# Mutating a minibinder against a Chloroflexota twin-arginine translocation signal domain-containing protein

The starting design was a 65-residue helical minibinder, modelled against a twin-arginine translocation signal domain-containing protein from Chloroflexota, possibly a single domain of it.

Target sequence: MSHLSRRNFLKGSAVIAAAAAAGFHGLFGLRRSLAQMQDDDLQTVLDLAATAETLAATHYYMALTVGVIKFSDFEQKYLRAALESEQVHLDYLMANGGKALTNEFYFPNGVFENKATLATITEVAENAFIGAYLAATRIFAAASQPLLAMVAAQVAGVEAQHLAFMRSVGNQEPPNNVALLEPLFYNVSDAVPTLTPFLEGKAEGFDDIATAYPGREKIMEVVGKSALKPVLPATDPDAFKGAM

Starting binder: MRYDIELERFLADPEGAMRHYSKEKQRLKLYIMIASLKSRIAEGDSPELRQQLAVVRSYLRRVEA

Here is the predicted structure of the unmutated complex.
Amino acid sequence: MSHLSRRNFLKGSAVIAAAAAAGFHGLFGLRRSLAQMQDDDLQTVLDLAATAETLAATHYYMALTVGVIKFSDFEQKYLRAALESEQVHLDYLMANGGKALTNEFYFPNGVFENKATLATITEVAENAFIGAYLAATRIFAAASQPLLAMVAAQVAGVEAQHLAFMRSVGNQEPPNNVALLEPLFYNVSDAVPTLTPFLEGKAEGFDDIATAYPGREKIMEVVGKSALKPVLPATDPDAFKGAM
Amino acid sequence: MRYDIELERFLADPEGAMRHYSKEKQRLKLYIMIASLKSRIAEGDSPELRQQLAVVRSYLRRVEA
Repeated sequence: MSHLSRRNFLKGSAVIAAAAAAGFHGLFGLRRSLAQMQDDDLQTVLDLAATAETLAATHYYMALTVGVIKFSDFEQKYLRAALESEQVHLDYLMANGGKALTNEFYFPNGVFENKATLATITEVAENAFIGAYLAATRIFAAASQPLLAMVAAQVAGVEAQHLAFMRSVGNQEPPNNVALLEPLFYNVSDAVPTLTPFLEGKAEGFDDIATAYPGREKIMEVVGKSALKPVLPATDPDAFKGAM
Repeated sequence: MRYDIELERFLADPEGAMRHYSKEKQRLKLYIMIASLKSRIAEGDSPELRQQLAVVRSYLRRVEA
């Protein structure tokens, strides 16, 4: 680019930079008030994530233990690993001060008795968890917590595995149909309306009797022998030991 | 106001958002969407939210017909 183009570029670049800072879709996004949104505080992020993980652990526990849906050996192994992973995520969040808002959950009617319903509900929930963890990644980065942001990304990657698996269980092809995880939410709290029917037991099409989070002991009985690789969260002092 | 791009896509083009799903999957997603809108209304009622809820309920009736 010549220096004359650079000068004309600079005058046009005030317009292009404003459009690029907001994006060309950003005139639309500015109307949707992204600049006016306040980020969730970190405690809210941790509490909502802990609530989602407690729900996820309860969900996978019930899928495995109700005993009506027939899973192949491969599917059972995957579901036990998914259940253990959600418990590991919950343990991490609680160790960092997260407190679930409830330990009692309400599920769509018959979800643990119909494989197609289970696959659909799990896909919806996993997309919400992914969107929430992507929002958490942005929030932690903006709060100068880059290692917490990395942990949120570690977790989002695991939820993407669960999503693709459940899409496969639901006969969706390809099960791995995204090149980029979908950032459904800007703040973690934006996921609350989607989670609310699982938390409150008042939604049409949901059971009105709560299912309690079963507790770590019952979960580990169902998991059995762990098949998980013992990966450290990015905040662990030993996570990057070789990089020093 | 809570941000949810999936809800926004549905409201912009309900048939485009849903027509590629089986009717069972459409029903389940619409039930969750109705519950989501009711939660938003409980946080701060508005004519716009009530209209959105009516759109989703109308679509669900067509799916269940």

The binder sat on the target in two main ways. Its N-terminal loop and the start of helix 1 lay along the target's Glu182 to Asp190, making backbone hydrogen bonds. Its helix 3 covered a largely nonpolar surface that included the target's Ile121, Val124, Pro193, Pro197 and Phe206.

Every structure and outcome here came from computation, and nothing was measured. Each step mutated the template, meaning the best design up to that point.

## Step 1: glycine in place of Arg9, phenylalanine in place of Tyr31

The Gly9/Phe31 variant looked, in the prediction, like a worse binder than the template, which was kept. Arg9 in helix 1 had formed a salt bridge with the target's Glu182, and Tyr31 in helix 3 had rested against the target's Glu204. The variant could not be placed reliably. Glycine cannot form that bridge and tends to loosen helices, either of which may have mattered.

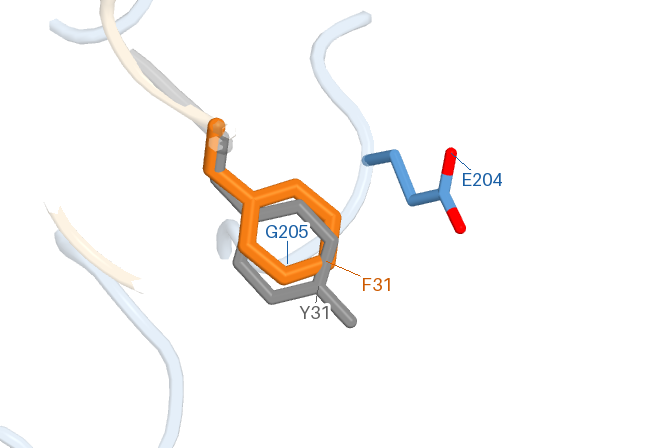
Phenylalanine in place of Tyr31, overlaid on the template's pose near target Glu204 and Gly205, with the old side chain gray, the new one orange and target residues blue. Here and below, any dashes link polar atoms that lie close in one sampled model; the text counts only contacts that most of the models share.

## Step 2: tryptophan in place of Tyr3, glutamate in place of Asp4

For Trp3 with Glu4, the predicted call was worse. In the N-terminal loop, Tyr3 had lain against the target's Leu184 and Phe185, its backbone hydrogen-bonded to Asp190, while Asp4 also touched Phe185. No trustworthy pose emerged. Both replacements were larger and may have crowded this strand, so neither was kept.

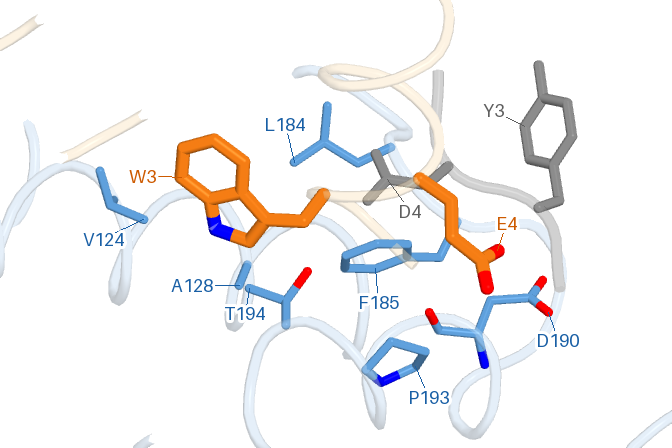
Trp3 and Glu4, overlaid on the template's pose near target Leu184, Phe185 and Asp190.

## Step 3: phenylalanine in place of Ile32, isoleucine in place of Ala35

Phe32 and Ile35 probably left the binder holding the target far less tightly, by the model's estimate, and were dropped. Ile32 had fitted against the target's Val124 and Phe206, and Ala35 against its Pro197. The variant's position was uncertain. Extra bulk on neighbouring turns could have propped helix 3 off the surface.

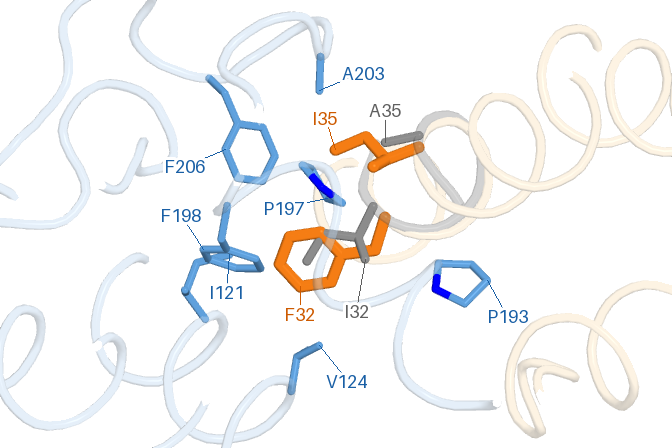
Phe32 and Ile35, overlaid on the template's pose near target Val124, Pro197 and Phe206.

## Step 4: lysine in place of Arg2 and of Arg9

The double lysine variant looked like a far worse binder in the model and was discarded. Arg2 had hydrogen-bonded to the backbone of the target's Ser189 and lain across Asp190 and Pro193, while Arg9 paired with Glu182. No dependable pose remained. Since the charges were preserved, arginine's reach or its flat, hydrogen-bonding tip may have mattered at one or both sites.

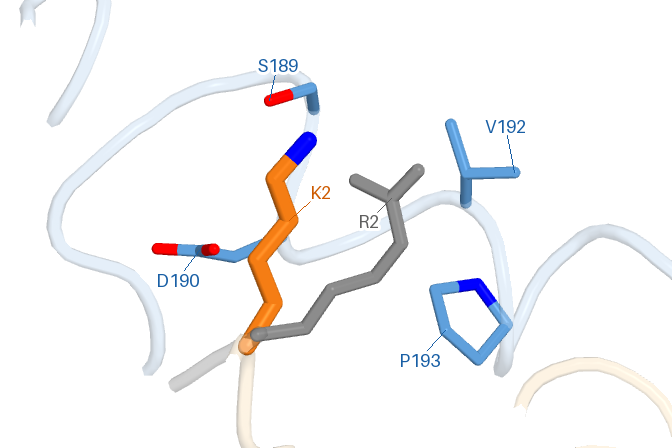
Lysine in place of Arg2, overlaid on the template's pose near target Ser189, Asp190 and Pro193.

## Step 5: tyrosine in place of Arg2, phenylalanine in place of Ala35

The computed call on Tyr2 with Phe35 was worse, so the starting design remained the template. One ring replaced the arginine bonded to the target's Ser189, and the other replaced the methyl group against its Pro197. With no convincing placement for the variant, lost hydrogen bonding and crowding were both possible causes.

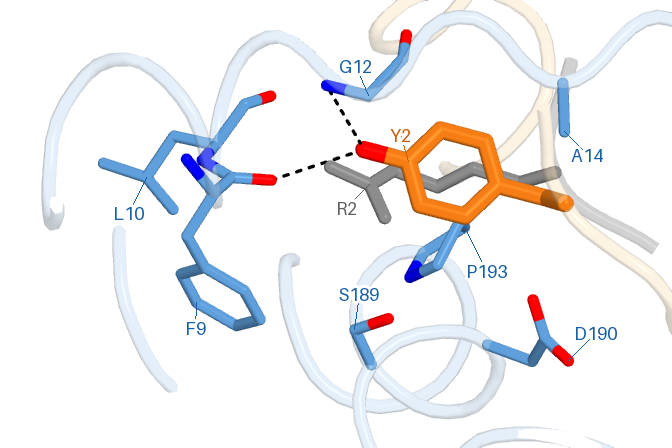
Tyrosine in place of Arg2, with target Phe9, Leu10, Ser189, Asp190 and Pro193 among the residues drawn.

## Step 6: phenylalanine in place of Tyr31, valine in place of Ser39

Phe31 and Val39 probably tightened binding, according to the prediction, and this variant became the template. Phe31 still lay against the target's Glu204. Val39 gave up serine's hydrogen bond to the target's Thr196 but kept touching Thr196 and Pro193, whose nonpolar faces plausibly suited it. Phe31's presence here also made Gly9 the likelier cause of the step 1 result.

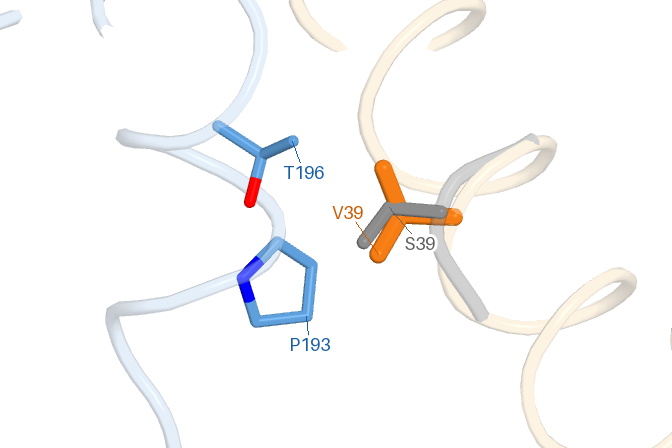
Valine in place of Ser39, beside target Pro193 and Thr196.

## Step 7: phenylalanine in place of Tyr3, glutamine in place of Asp4

The Phe3/Gln4 variant looked like a far worse predicted binder than the template and was set aside. Tyr3 had nestled among the target's Met37, Phe185 and Tyr186, and Asp4 had touched Phe185. The model could not settle on a pose. Tyr3's hydrogen bond to the target's Asp190 used its backbone, so the contacts did not show why removing the hydroxyl would matter.

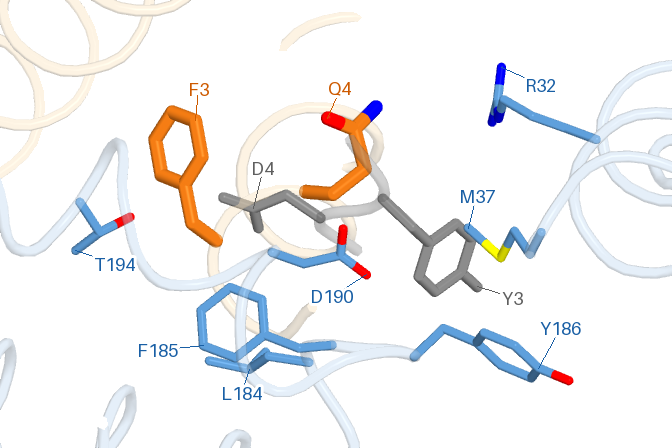
Phe3 and Gln4, overlaid on the template's pose near target Met37, Phe185, Tyr186 and Asp190.

## Step 8: tryptophan in place of Arg2, aspartate in place of Ala35

Trp2 with Asp35 drew a predicted call of worse and was not kept. Trp2 lay on the target's Ser189, Val192 and Pro193 without arginine's hydrogen bond. Asp35 put a charge against the target's nonpolar Pro197 and Ala203. The binder's Lys38 gained a salt bridge to target Glu204, but its Leu28 and Ile32 lost touch with target Ile121 and Val124, respectively, suggesting that helix 3 had shifted.

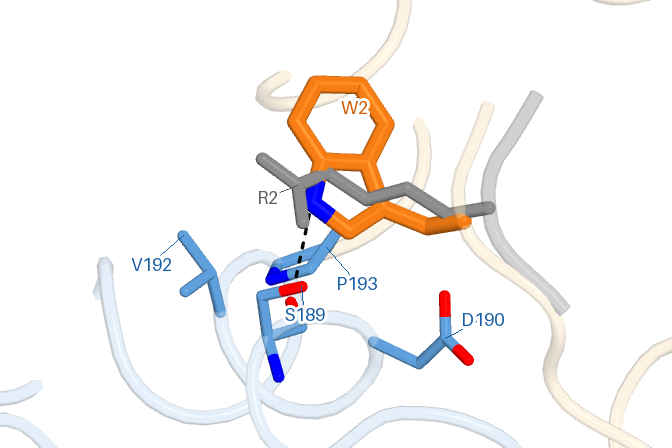
Tryptophan in place of Arg2, beside target Ser189, Asp190, Val192 and Pro193.

## Step 9: phenylalanine in place of Tyr3, leucine in place of Ile5

Phe3 and Leu5 probably weakened binding greatly, as computed, and the template stood. Ile5, in helix 1, had touched the target's Leu184 and shared a backbone hydrogen bond with it. The variant had no reliable placement. Phe3, beside the target's Phe185, was common to this step and step 7, which cast suspicion on it without isolating it.

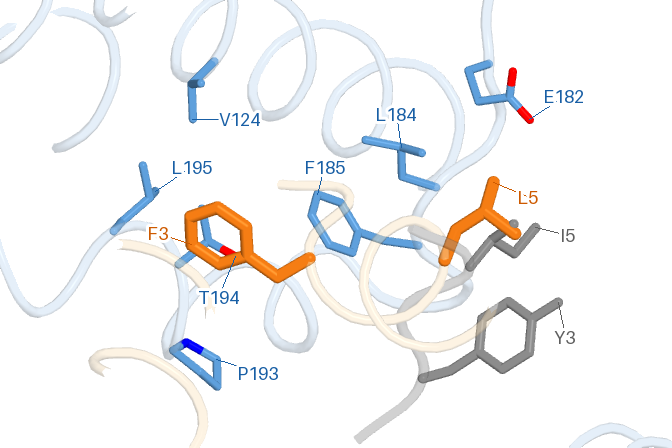
Phe3 and Leu5, overlaid on the template's pose near target Glu182, Leu184 and Phe185.

## Step 10: arginine in place of Ile5, glutamate in place of Gly44

The Arg5/Glu44 variant looked like a better binder in the model and became the template. Arg5 kept the backbone bond to the target's Leu184 and extended along Pro183 and Glu182, where a positive charge plausibly suited the acidic neighbour. Loop position 44 made no lasting contact before or after. The binder's Met1 and Lys25 gained hydrogen bonds to target Gln36 and Gln172, respectively, while Leu28 lost contact with target Ile121.

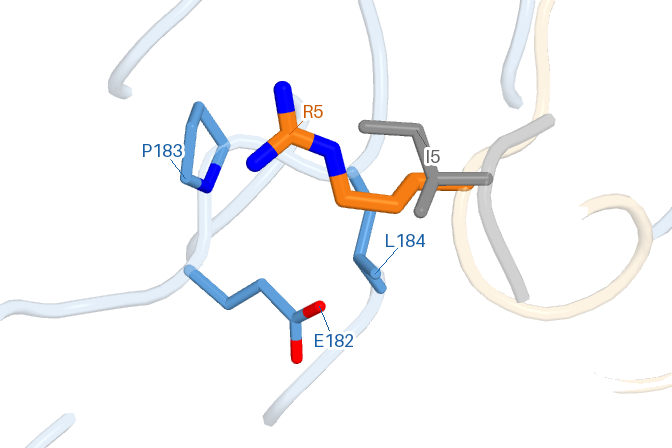
Arginine in place of Ile5, along target Glu182, Pro183 and Leu184.

## Step 11: phenylalanine in place of Tyr3, methionine in place of Asp4, glutamine in place of Lys29, lysine in place of Gln52

For Phe3, Met4, Gln29 and Lys52 together, the predicted call was far worse, and all were dropped. Tyr3 and Asp4 had both lain on the target's Phe185. Lys29 had only grazed the target's Thr120 and Val124, and Gln52 in helix 4 had no consistent contact. No credible pose was found, and the loop mutations seemed the likelier cause because they replaced established contacts.

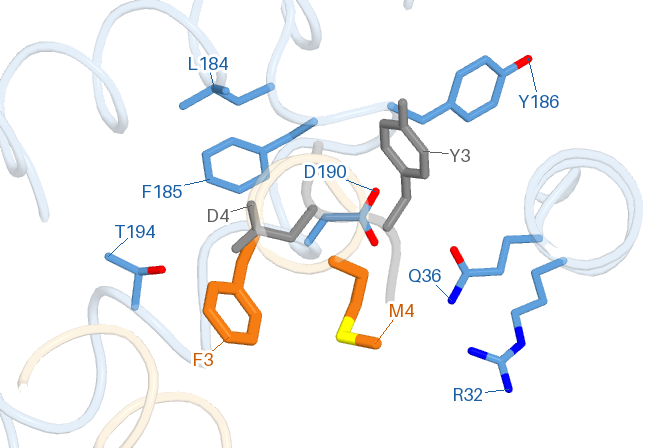
Phe3 and Met4, overlaid on the template's pose near target Leu184, Phe185 and Asp190.

## Step 12: phenylalanine in place of Leu28, valine in place of Ala35

Phe28 and Val35 probably loosened the modelled binding by a large margin, and neither was retained. Leu28 had rested on the target's Thr117 and Thr120, and Ala35 on its Pro197. The variant could not be positioned with confidence. As in step 3, enlarging two side chains on the contact face of helix 3 may have spoiled a close fit.

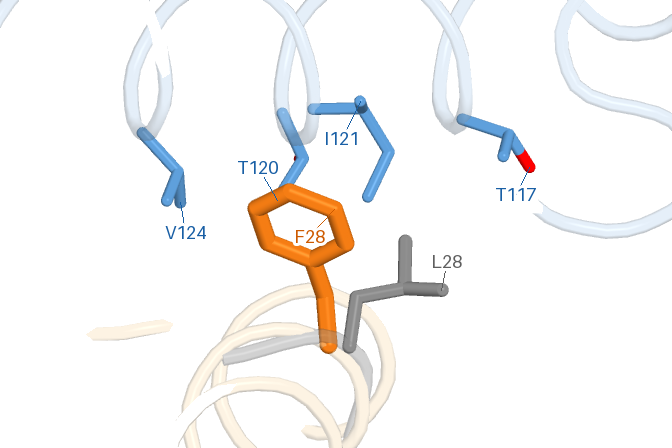
Phenylalanine in place of Leu28, overlaid on the template's pose near target Thr117, Thr120, Ile121 and Val124.

## Step 13: asparagine in place of Asp4, tyrosine in place of Lys29, alanine in place of Ser36, methionine in place of Arg40

This quadruple variant looked like a better predicted binder and became the template. Asn4 stayed on the target's Phe185 and added a hydrogen bond to Thr194. Tyr29 lay against the target's Thr120 and Val124, which lysine had only brushed. Ala36 and Met40 kept their predecessors' contacts with the target's Pro193, offering its ring nonpolar partners. The binder's Leu28 also regained target Ile121. Any of the mutations could have contributed.

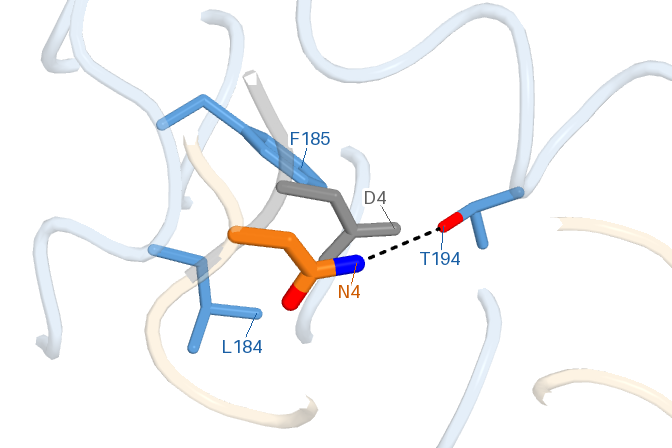
Asparagine in place of Asp4, beside target Leu184, Phe185 and Thr194.

## Step 14: arginine in place of Lys25, phenylalanine in place of Ala35

The computed call on Arg25 with Phe35 was far worse, and the template was kept. Arg25 preserved lysine's contact with the target's Thr120 and salt bridge to Glu123, but touched Gln172 without the hydrogen bond. Phe35 spread beyond the target's Pro197 to Thr196, Lys202 and Ala203, while the binder's Ile32 lost target Phe206. The ring may have gained its contacts by displacing the helix.

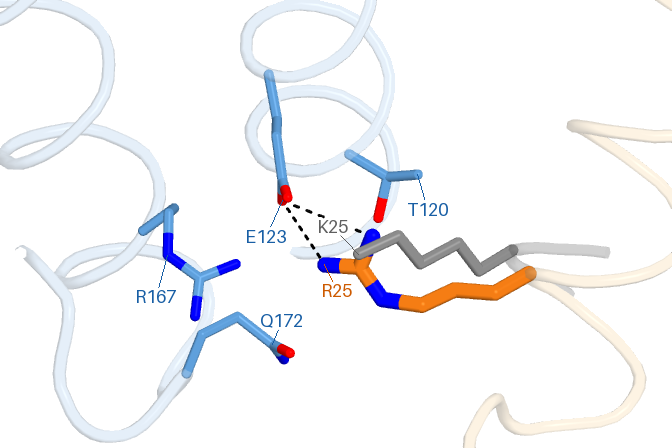
Arginine in place of Lys25, among target Thr120, Glu123, Arg167 and Gln172.

## Step 15: tyrosine in place of Arg2, arginine in place of Ala36

Tyr2 and Arg36 probably left the binder holding less tightly, in the prediction, and were discarded. Tyr2 lay on the target's Arg32, Asp190 and Pro193 but lacked the bond to Ser189. Arg36 stayed on the target's Pro193 and hydrogen-bonded to Thr194, while the binder's Asn4 lost its own bond to Thr194, suggesting competition. The binder's Tyr3 and Lys25 also lost packing, and gains such as a salt bridge from Arg5 to target Glu182 apparently did not compensate.

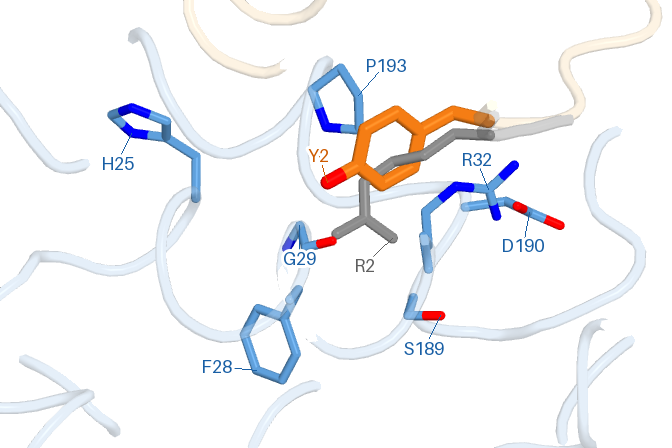
Tyrosine in place of Arg2, near target Arg32, Ser189, Asp190 and Pro193.

## Step 16: phenylalanine in place of Ile32, aspartate in place of Ala36

The Phe32/Asp36 variant looked like a far worse binder as modelled, and was not carried forward. Ile32 had fitted against the target's Val124 and Phe206, and Ala36 against its Pro193. The resulting pose was unreliable. Phe32 may have been too bulky, as suspected in step 3, and burying aspartate against proline could have added a cost.

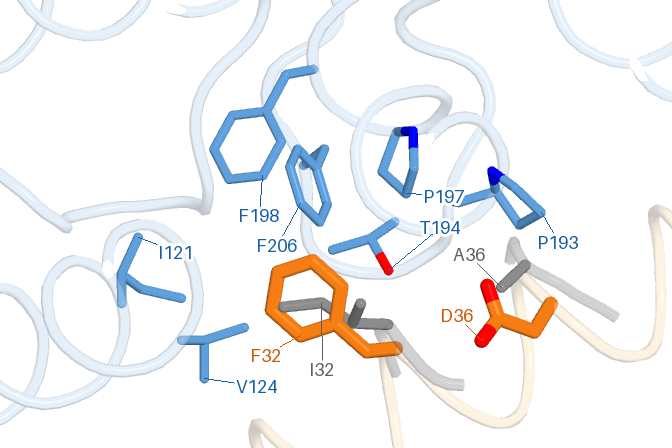
Phe32 and Asp36, overlaid on the template's pose near target Val124, Pro193 and Phe206.

## Step 17: valine in place of Met1, glycine in place of His20

For Val1 with Gly20, the predicted call was better, and both were kept. Neither loop position held a persistent contact with the target before or after, so the contacts did not explain the gain.

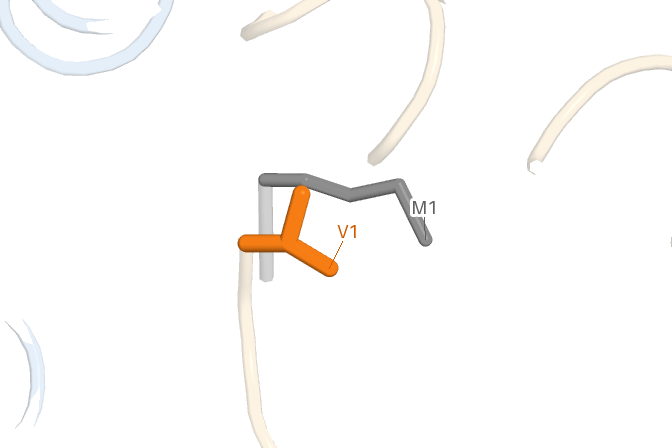
Valine in place of Met1, with no target residue near enough to be drawn.

## The final design and what the target wants

The step 17 variant was the best overall, combining the mutations of steps 6, 10, 13 and 17. It was predicted to bind far better than the starting design, with a confidently modelled interface.

Final binder: VRYNRELERFLADPEGAMRGYSKEKQRLYLFIMIAALKVMIAEEDSPELRQQLAVVRSYLRRVEA

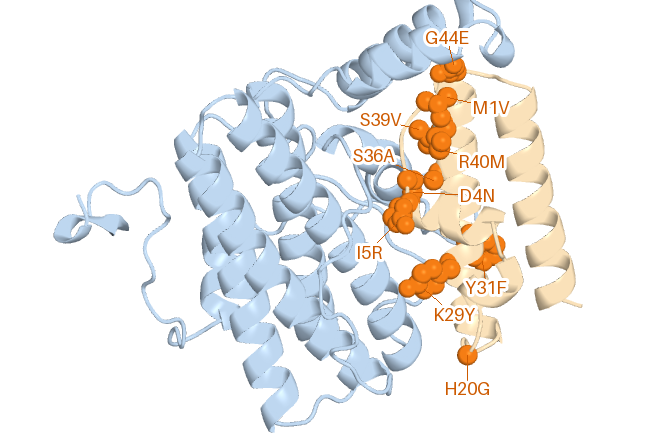
The final complex, with the target pale blue, the binder pale orange and side chains that differ from the start as orange spheres.

Mutations were always tested in groups, so preferences at single positions remained inferences. Near the binder's N-terminus, the predictions favored Arg2 for hydrogen bonding to the target's Ser189, Tyr3 against its Leu184 and Phe185, and a short, neutral Asn4 bonded to its Thr194. Arg5 and Arg9 suited the target's acidic Glu182, with backbone bonds from binder positions 3 and 5 securing the strand.

On helix 3, they favored Lys25 between the target's Glu123 and Gln172, followed by a closely fitted, mostly nonpolar face. Leu28, Tyr29 and Ile32 covered the target's surface from Thr117 to Val124, with Ile32 reaching Phe206. Small alanines at 35 and 36, with Val39 and Met40, lay over the target's Pro193 and Pro197.

The predictions argued against replacing the binder's Arg2, Tyr3 or Arg9, even conservatively, against phenylalanine at 28 or 32, and against bulk or charge at 35 and 36.